The target was a condensation domain-containing protein from Streptomyces.

Target sequence: MALDQARIEGLEAEVPGLVDVLPVSPLQEGLLFHALFDEQGTDVYVEQLDLGLDGPLDAGVLRASWQALLDRHASLRAGFRQLSGVDQPVQVVAREVVLPWREEDISGLADDEKAAEAERLGIEERARRFDLAVPPLVRILLVRTGPDQHRMMITLHH
Starting binder sequence: MLKFYLKNLGGDPEYSEEEVAKIVEKAVEKVEEEEEEEDEEEDEEERKEKIYYKVLEAILILL

Folding the sequences together gives this model.
Amino acid sequence: MALDQARIEGLEAEVPGLVDVLPVSPLQEGLLFHALFDEQGTDVYVEQLDLGLDGPLDAGVLRASWQALLDRHASLRAGFRQLSGVDQPVQVVAREVVLPWREEDISGLADDEKAAEAERLGIEERARRFDLAVPPLVRILLVRTGPDQHRMMITLHH
Amino acid sequence: MLKFYLKNLGGDPEYSEEEVAKIVEKAVEKVEEEEEEEDEEEDEEERKEKIYYKVLEAILILL
């Protein structure tokens, strides 16, 4: 990556806690071009995994475990920026990020309404666009559906 | 004991419930093996955090 000192200093001013600037791969470059410059509806590079969790759940510990993963893995703290005067976008890695975490409780709904509401919440969460310049590019939605029943919806941008 | 199982994968499920369950089971087994090798006594909270962390890490590999 061929960056001069002025561009590095500019990035540090724009990205709180910047610890690294990395090149993108040719595959990332192609995907990013569409994501950064294509304003179409649903972002096709967003993936969502919808997991049921049955049994006693400590949501606080679960959240902390997710945060520990972000703290350990720099690739989870990367975002993408297009720099002035540079033809290719770069990855910008933040030292620390706060996991986007949302909790919903639908355990009070009638049982025949829960599946539709959980689906609606997941669709809504998947439809939210990512700002690729602001890591992390992952969000967690935890939905309580009963006393010891949850759904964890992991939404991420590739 | 908390169980994880696949409900939905964004309109194109590449993973079966059995595959997710196996990945979760392997992650729990790995935590148990590490505890035996280290011969450590842990409180319930630390064990729970290790299990959640390892399971989540394994799930991220699917993605």
């Amino acid at each position: 990556m061929a960056l001069d000192q002025a561009r590095i200093e500019g990035l540090e001013a724009e990205v709180p806690g910047l610890v690294d600037v990395l090149p993108v791969s040719p595959l990332q470059e192609g995907l990013l071009f569409h994501a950064l410059f294509d304003e179409q509806g649903t972002d096709v590079y967003v993936e969502q995994l919808d997991l049921g969790l049955d049994g006693p759940l400590d949501a606080g510990v679960l959240r902390a475990s997710w945060q520990a993963l972000l703290d350990r893995h720099a690739s989870l703290r990367a975002g993408f920026r297009q720099l002035s005067g540079v033809d290719q976008p770069v990855q910008v890695v933040a030292r620390e990020v706060v996991l986007p975490w949302r909790e919903e409780d639908i355990s009070g709904l009638a049982d025949d309404e829960k599946a539709a509401e959980a689906e609606r919440l997941g669709i809504e969460e998947r439809a939210r666009r990512f700002d690729l310049a602001v890591p992390p590019l992952v969000r967690i939605l935890l939905v309580r559906t009963g006393p010891d029943q949850h759904r964890m919806m992991i939404t991420l941008h590739h | 004991m908390l169980k994880f199982y696949l409900k939905n994968l964004g309109g194109d499920p590449e993973y079966s419930e059995e595959e997710v369950a196996k990945i979760v089971e392997k992650a729990v087994e790995k935590v148990e093996e590490e505890e035996e090798e280290e011969d450590e006594e842990e409180d319930e909270e630390e064990r729970k955090e290790k299990i959640y962390y390892k399971v989540l890490e394994a799930i991220l590999i699917l993605l």

Every gain, loss and null result described here, like every structure, was a computational estimate and not a laboratory measurement.

## Step 1: asparagine 8 to lysine

Asparagine 8 to lysine appeared inconsequential for predicted binding, so the baseline stayed as it was. The residue sat on the binder's first strand, which ran along the target's edge strand. Asn8 shared a backbone-to-backbone hydrogen bond with the target's Asp50 and rested against it. Lys8 kept both contacts and added a salt bridge with the target's Glu119. Opposite charges attract, but this extra pairing brought no predicted gain, perhaps because it was exposed to water.

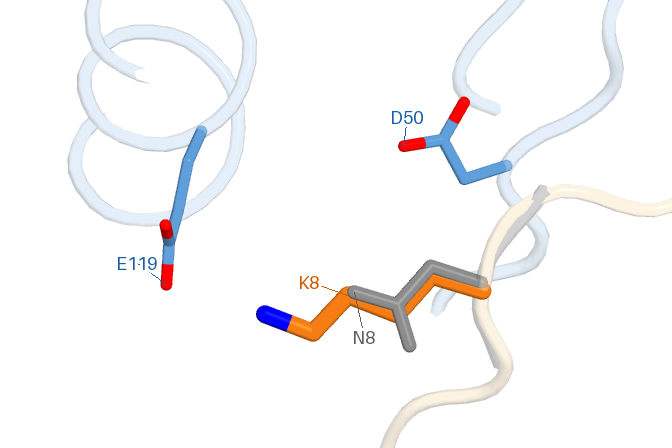
Asparagine 8 (gray) to lysine (orange), with the target's Asp50 and Glu119 in blue. Only one of the repeated predictions is pictured each time, with dashes for its possible hydrogen bonds; only those that persist from model to model count as bonds in the text.

## Step 2: leucine 2 to lysine, with phenylalanine 4 to tryptophan

According to the structural model, leucine 2 to lysine together with phenylalanine 4 to tryptophan left binding to the target unaffected, and the baseline was kept. Leu2, in the loop before the first strand, had touched the target's Leu53, Gly55 and Leu57; Lys2 made only slight contact with Asp54. On the strand, Phe4 had met Leu53, while Trp4 reached Leu51, Leu53 and Met152. The larger aromatic surface may have offset the loss at position 2, but the paired test could not show that.

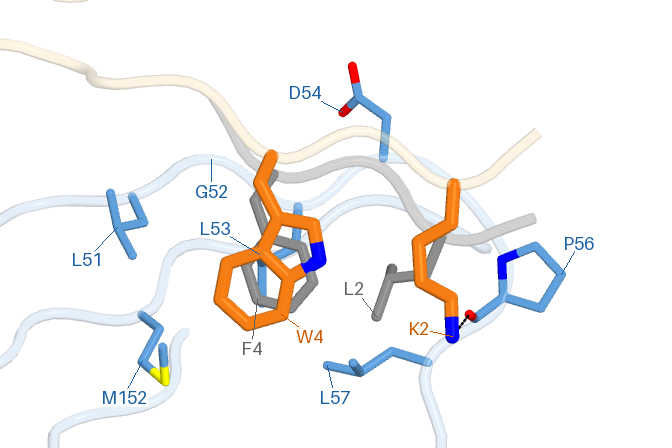
Leucine 2 to lysine and phenylalanine 4 to tryptophan, near the target's Leu51, Leu53, Asp54, Leu57 and Met152.

## Step 3: glycine 10 to threonine

So, the glycine 10 to threonine variant versus the baseline: the variant was predicted to bind tighter, and it became the new baseline. Position 10 lay near the end of the first strand, where Gly10 paired backbone to backbone with the target's Gln48. Thr10 kept that bond and also touched the target's Arg126. Glycine has no side chain to offer, so the added contact probably helped, even though Leu56, Ile59 and Leu63 each lost a contact elsewhere.

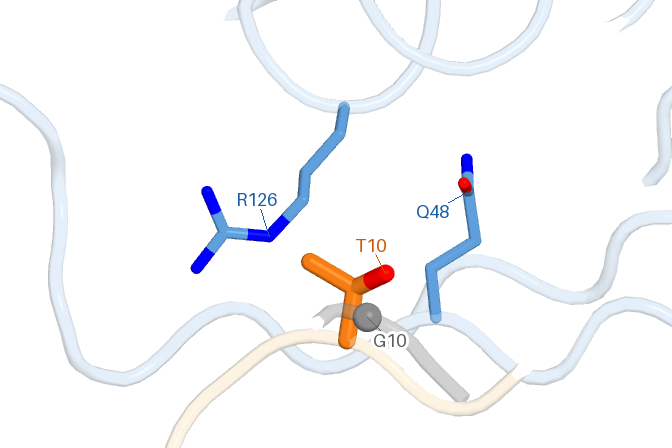
Glycine 10 to threonine, with the target's Gln48 and Arg126.

## Step 4: leucine 9 to aspartate, with leucine 60 to phenylalanine

Leucine 9 to aspartate combined with leucine 60 to phenylalanine appeared strongly detrimental to predicted binding, and the baseline was retained. Leu9, on the first strand, had packed against the target's Leu49; Asp9 held no lasting contact. On the second helix, position 60 moved from Trp66 to Leu69, His73 and Leu76. The backbone hydrogen bonds from Asn8 to Asp50 and from Thr10 to Gln48 also disappeared. A charged side chain suits a leucine neighbour poorly, which may account for part of the fall, although the two mutations were not separated.

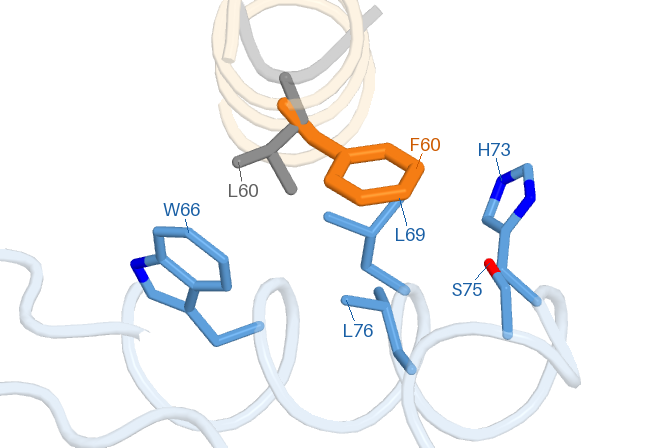
Leucine 60 to phenylalanine, with the target's Trp66, Leu69, His73 and Leu76.

## Step 5: aspartate 12 to glutamate, glutamate 49 to glutamine and tyrosine 53 to tryptophan

According to the structural model, the trio of aspartate 12 to glutamate, glutamate 49 to glutamine and tyrosine 53 to tryptophan greatly decreased binding to the target; the baseline did not change. In the loop, position 12 kept its faint contacts with the target's Val44 and Glu47. On the second helix, Gln49 still met Val61 but lost the backbone hydrogen bond to Ser65. Trp53 kept Ala68 and Leu69 and added Arg72. These modest changes did not clearly explain so large a drop, nor did they show which mutation was responsible.

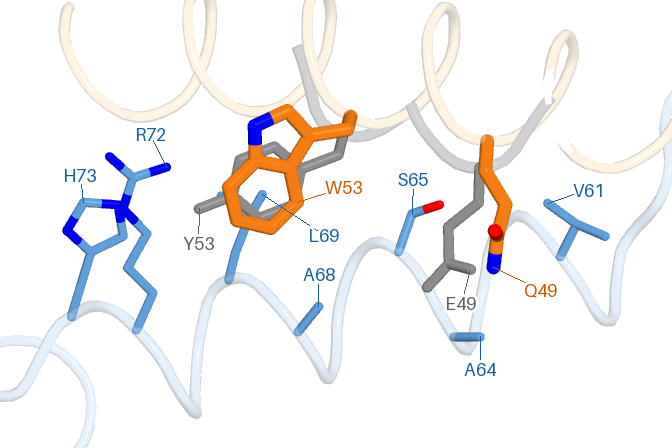
Glutamate 49 to glutamine and tyrosine 53 to tryptophan, with the target's Val61, Ser65, Ala68, Leu69 and Arg72.

## Step 6: leucine 56 to phenylalanine

So, the leucine 56 to phenylalanine variant versus the baseline: the variant was predicted to bind weaker, and the baseline stood. Leu56, on the second helix, packed against the target's Ser65, Trp66, Leu69 and Met152. Phe56 kept all four and added Leu62. Around it, however, Lys48 lost its salt bridge with Asp58, Tyr52 lost Leu57 and Phe4 lost Met152. The bulkier ring may have fitted its own spot at the expense of its neighbours.

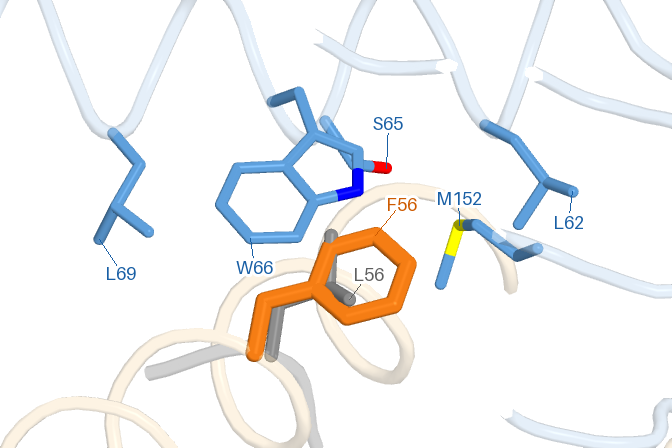
Leucine 56 to phenylalanine, with the target's Leu62, Ser65, Trp66, Leu69 and Met152.

## Step 7: tyrosine 5 to phenylalanine, lysine 7 to glutamate and tyrosine 53 to valine

Tyrosine 5 to phenylalanine, lysine 7 to glutamate and tyrosine 53 to valine, taken together, appeared detrimental to predicted binding, leaving the baseline in place. Both strand residues kept their backbone bonds, position 5 with the target's Gly52 and position 7 with Asp50. Phe5 lacked the hydroxyl of tyrosine, and the additional hydrogen bond to Asp54 was gone. Glu7 replaced a positive charge lying close to the target's Arg151, yet any benefit did not rescue the set. On the helix, Val53 touched Ser65 and Leu69 but no longer Ala68. The smaller side chain and the missing hydroxyl are both plausible causes, still untested singly.

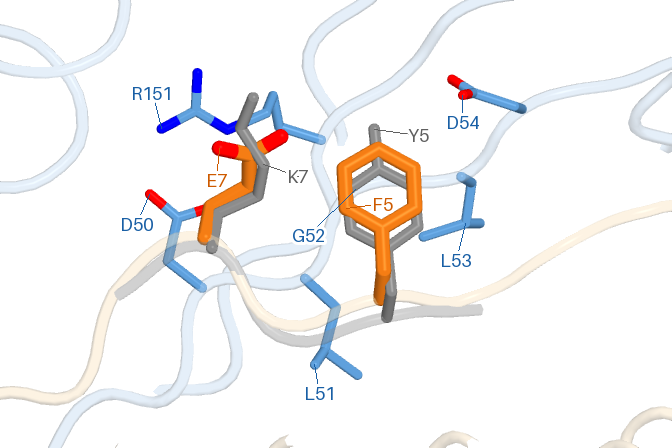
Tyrosine 5 to phenylalanine and lysine 7 to glutamate, with the target's Asp50, Gly52, Asp54 and Arg151.

## Step 8: lysine 48 to arginine, with isoleucine 59 to glutamine

According to the structural model, lysine 48 to arginine plus isoleucine 59 to glutamine greatly decreased binding to the target, and the baseline was unchanged. Both positions were on the second helix. Lys48 had formed a salt bridge with the target's Asp58, and Ile59 had lightly brushed Leu49 and Leu51. For the variant, the model could not place either new side chain reliably, so its contacts could not be read. Arginine keeps the positive charge, whereas glutamine swaps a nonpolar side chain for a polar one; the latter may have been the costlier change.

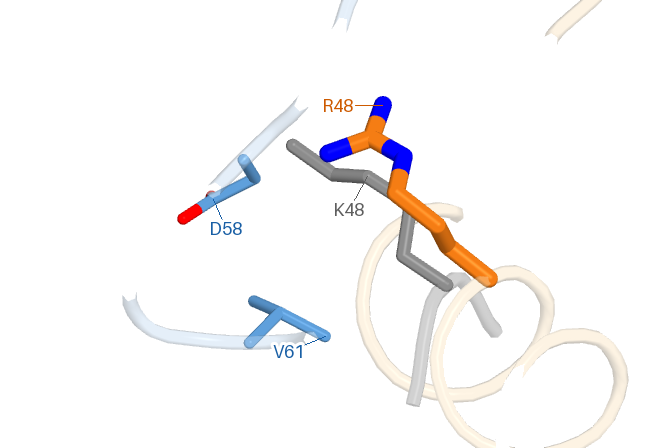
Lysine 48 to arginine, with the target's Asp58 and Val61.

## Step 9: proline 13 to phenylalanine, with lysine 48 to alanine

So, the variant with proline 13 to phenylalanine and lysine 48 to alanine versus the baseline: the variant was predicted to bind tighter, and it was carried forward as the new baseline. In the loop after the first strand, Pro13 had only grazed the target's Glu47, while Phe13 packed against Glu47 and Gln48. On the second helix, Ala48 gave up the salt bridge with Asp58 and kept a light touch on Val61. The larger phenylalanine surface may have outweighed that loss, though the pair was never split.

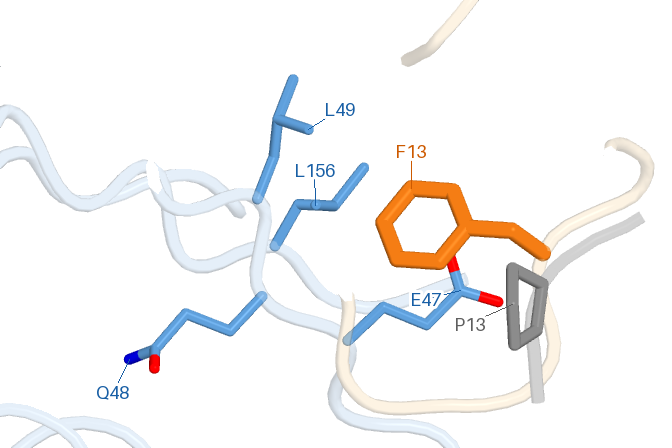
Proline 13 to phenylalanine, with the target's Glu47, Gln48, Leu49 and Leu156.

## Step 10: leucine 6 to serine

Leucine 6 to serine appeared strongly detrimental to predicted binding, so the baseline held. Position 6 was on the first strand, where leucine had only slight contact with the target's Leu49, Asp50 and Leu51. Ser6 showed the same slight contacts, so they did not explain the large fall. Serine is smaller and more polar than leucine, and the lost nonpolar bulk may have mattered in a way this contact list did not capture.

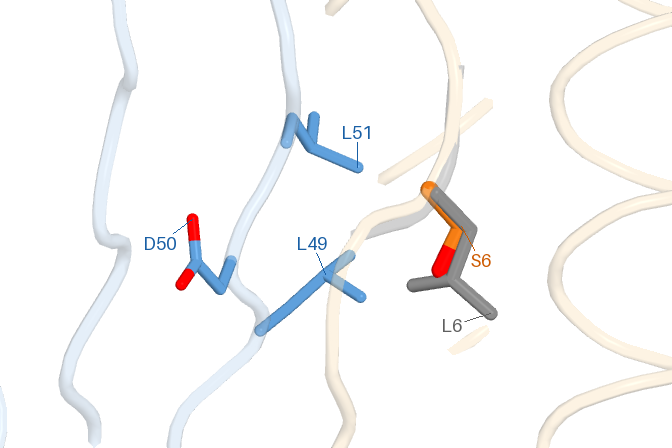
Leucine 6 to serine, with the target's Leu49, Asp50 and Leu51.

## Step 11: glutamate 49 to valine, with tyrosine 52 to serine

According to the structural model, glutamate 49 to valine together with tyrosine 52 to serine greatly decreased binding to the target; the baseline was kept. Both residues faced the target from the second helix. Val49 still met Val61, but the backbone hydrogen bond to Ser65 was lost. Tyr52 had packed on Leu57, Val61 and Leu62, and its side chain had bonded to the backbone of Asp58. Ser52 retained only a trace of contact with Leu62. Losing the large aromatic side chain was a likely contributor, with the share due to position 49 unknown.

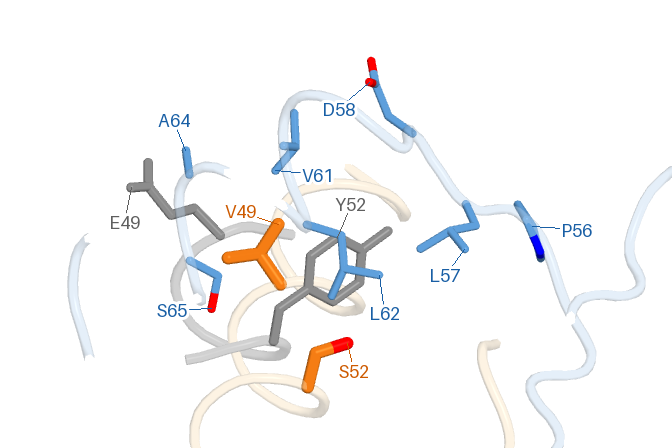
Glutamate 49 to valine and tyrosine 52 to serine, with the target's Leu57, Asp58, Val61, Leu62 and Ser65.

## Step 12: leucine 56 to alanine, with leucine 60 to isoleucine

So, the variant with leucine 56 to alanine and leucine 60 to isoleucine versus the baseline: the variant was predicted to bind much weaker, and the baseline remained. On the second helix, Leu56 had met the target's Ser65 and Trp66, but Ala56 reached only Trp66. Ile60 kept Leu69 and Leu76 while exchanging His73 for Trp66. Glu57 also lost its hydrogen bond to His73. New contacts from Val24, Tyr53 and Ile59 did not compensate. Alanine's smaller nonpolar surface may have been part of the problem.

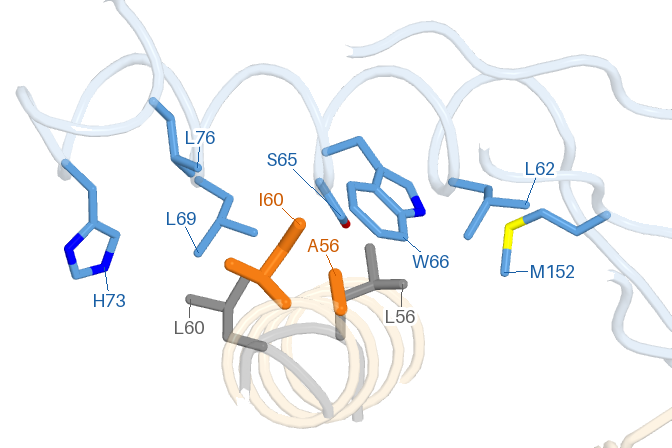
Leucine 56 to alanine and leucine 60 to isoleucine, with the target's Ser65, Trp66, Leu69, His73 and Leu76.

## Step 13: lysine 3 to glutamine, leucine 60 to valine and leucine 63 to arginine

Lysine 3 to glutamine, leucine 60 to valine and leucine 63 to arginine, made together, appeared detrimental to predicted binding, and the baseline stayed put. On the first strand, Gln3 preserved the backbone bond with the target's Asp54. Val60, on the second helix, touched Trp66 but lost Leu69, His73 and Leu76. At the chain's end, Leu63 had packed against Trp66 and Leu156, whereas Arg63 found no stable partner. Replacing nonpolar surface with a charge there probably hurt, but the test did not isolate it.

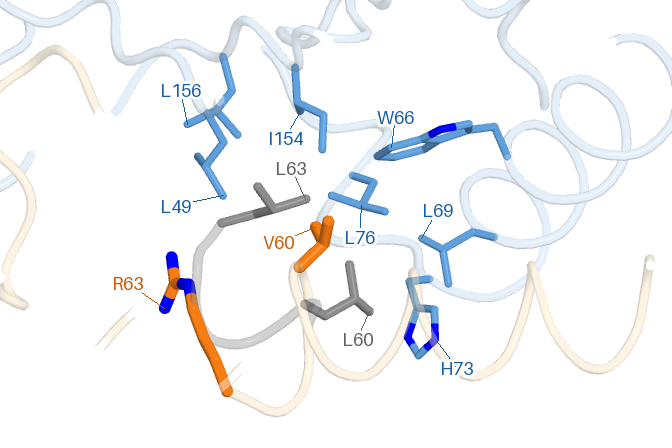
Leucine 60 to valine and leucine 63 to arginine, with the target's Trp66, Leu69, His73, Leu76 and Leu156.

## Step 14: leucine 6 to tyrosine

According to the structural model, leucine 6 to tyrosine greatly decreased binding to the target, and the baseline was not replaced. On the first strand, Tyr6 packed more firmly on the target's Leu49 than Leu6 had, and Lys7 and Val24 both gained contact with Leu51. The listed contacts therefore pointed the other way from the outcome. Tyrosine is larger and carries a polar hydroxyl, and the position may have had no room for one or both.

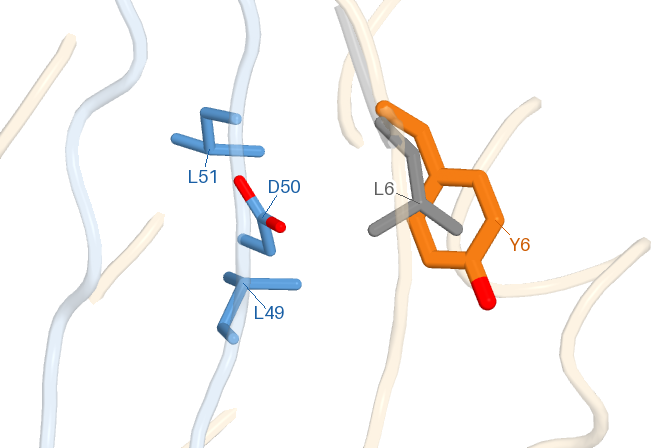
Leucine 6 to tyrosine, with the target's Leu49, Asp50 and Leu51.

## Step 15: leucine 9 to phenylalanine

So, the leucine 9 to phenylalanine variant versus the baseline: the variant was predicted to bind weaker, and the baseline continued. On the first strand, Phe9 kept the target's Leu49 and gained Glu47. Leu6 and Leu63 also picked up contacts, but Phe4 lost Met152 and Phe13 lost Gln48. The greater size of phenylalanine may have unsettled these neighbours.

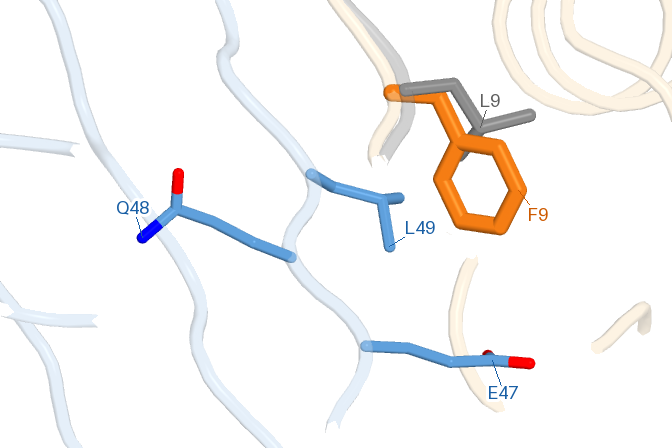
Leucine 9 to phenylalanine, with the target's Glu47, Gln48 and Leu49.

## Step 16: tyrosine 5 to tryptophan

Tyrosine 5 to tryptophan appeared detrimental to predicted binding, and the baseline was left alone. On the first strand, Trp5 reproduced everything listed for Tyr5: the backbone bond with the target's Gly52, packing on Gly52 and Asp54, and a hydrogen bond to Asp54. The contacts thus offered no explanation. Tryptophan's greater bulk is one possible cause.

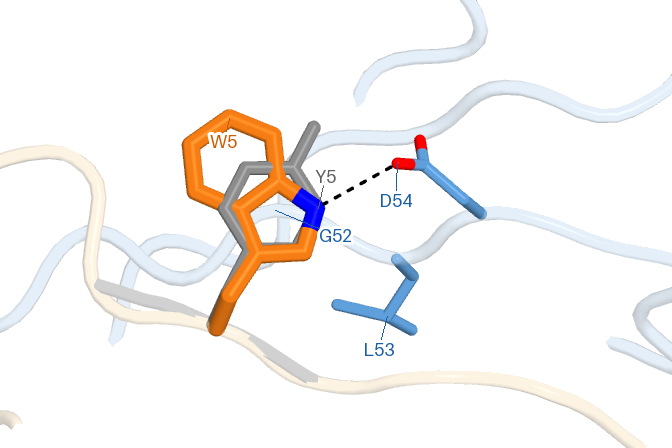
Tyrosine 5 to tryptophan, with the target's Gly52, Leu53 and Asp54.

## Step 17: lysine 7 to valine, glutamate 17 to proline and leucine 56 to alanine

According to the structural model, lysine 7 to valine, glutamate 17 to proline and leucine 56 to alanine together greatly decreased binding to the target, so the baseline persisted. Val7, on the first strand, kept the backbone bond with the target's Asp50 and the contact with Arg151 but lost Gly52. Position 17, on the first helix, had no stable target contact before or after. Ala56, on the second helix, again lost Ser65 and kept Trp66. Proline often disrupts helices, so the damage may have included the binder's own fold, but no single mutation could be blamed.

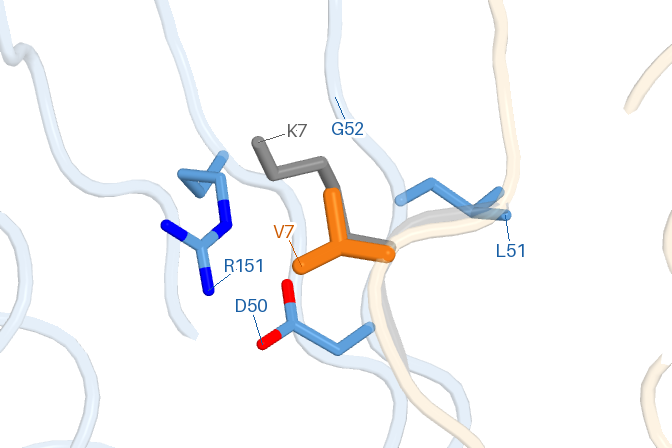
Lysine 7 to valine, with the target's Asp50, Leu51, Gly52 and Arg151.

## Step 18: leucine 2 to valine, asparagine 8 to glycine and glutamate 49 to phenylalanine

So, the variant with leucine 2 to valine, asparagine 8 to glycine and glutamate 49 to phenylalanine versus the baseline: the variant was predicted to bind tighter, and it became the new baseline. Val2, in the opening loop, kept the target's Leu53, Asp54 and Gly55 but released Leu57. Gly8 held its backbone bond with Asp50 without side-chain packing. On the second helix, Phe49 reached Val61, Ala64, Ser65 and Ala68 and retained the backbone bond to Ser65. Glu57 also gained a salt bridge with Arg72. Phe49's broad nonpolar surface was the likeliest source of the gain, though the three mutations arrived together.

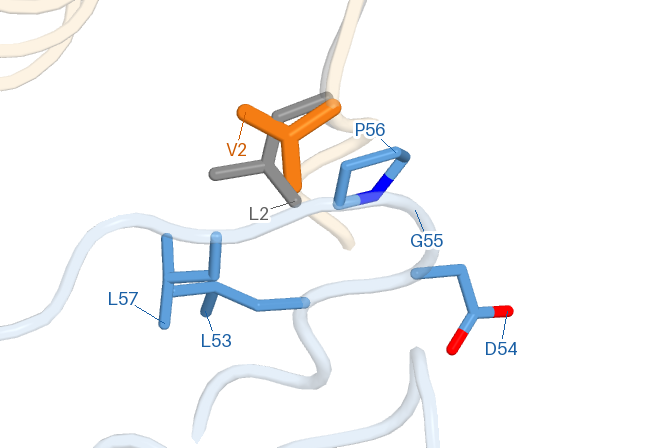
Leucine 2 to valine, with the target's Leu53, Asp54, Gly55 and Leu57.

## Step 19: lysine 3 to glutamate

Lysine 3 to glutamate appeared detrimental to predicted binding, and the baseline was kept. Glu3, on the first strand, preserved the backbone bond with the target's Asp54. Elsewhere, Glu57 lost its salt bridge with Arg72, Leu56 lost Ser65 and Leu60 exchanged His73 for Trp66. Placing a negative charge near Asp54 may have caused repulsion.

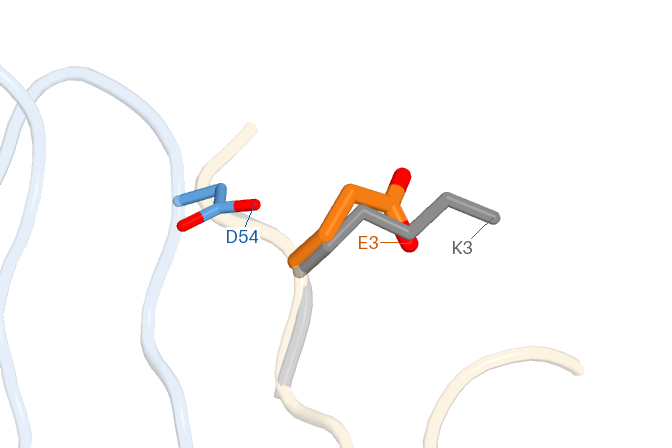
Lysine 3 to glutamate, with the target's Asp54.

## The design that emerged

The baseline from step 18 was the best design overall, and it was predicted to bind far better than the starting one.

Final binder sequence: MVKFYLKGLTGDFEYSEEEVAKIVEKAVEKVEEEEEEEDEEEDEEERAFKIYYKVLEAILILL

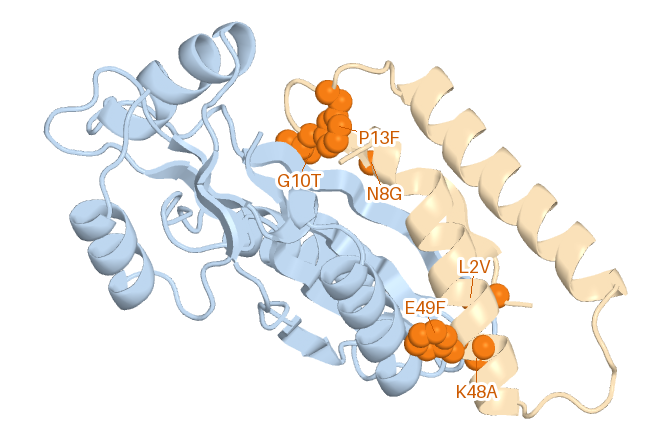
The whole final complex, with the target pale blue, the binder pale orange and the side chains that differ from the start shown as orange spheres.

## What this target wants from a binder

The predictions favored a two-part interface. The binder's first strand should pair with the target's edge strand, from Gln48 to Asp54, through backbone hydrogen bonds at positions 3, 5, 7, 8 and 10. Its second helix should cover the nonpolar patch around Val61, Ala64, Trp66, Ala68 and Leu69.

On the strand, leucine was the best choice tested at positions 6 and 9. Serine and tyrosine at 6, and phenylalanine at 9, were each predicted to be worse on their own. Tyrosine suited position 5 better than tryptophan, and lysine suited position 3 better than glutamate. Threonine at 10 was a clear single-mutation gain, while position 8 accepted lysine without predicted change.

On the helix, leucine at 56 outperformed phenylalanine, and alanine appeared there only in weaker combinations. Phenylalanine at 49 and at 13 came with predicted gains, each alongside other mutations, so their credit is probable and not proven. Tyrosine at 52 and 53 and leucine at 60 and 63 also look worth keeping, although their replacements were tested only in groups.

The main things to avoid are charge or polarity where leucine meets nonpolar surface, and extra bulk in positions already well filled. A longer contact list is no guarantee either: several variants gained contacts and were still predicted to bind weaker.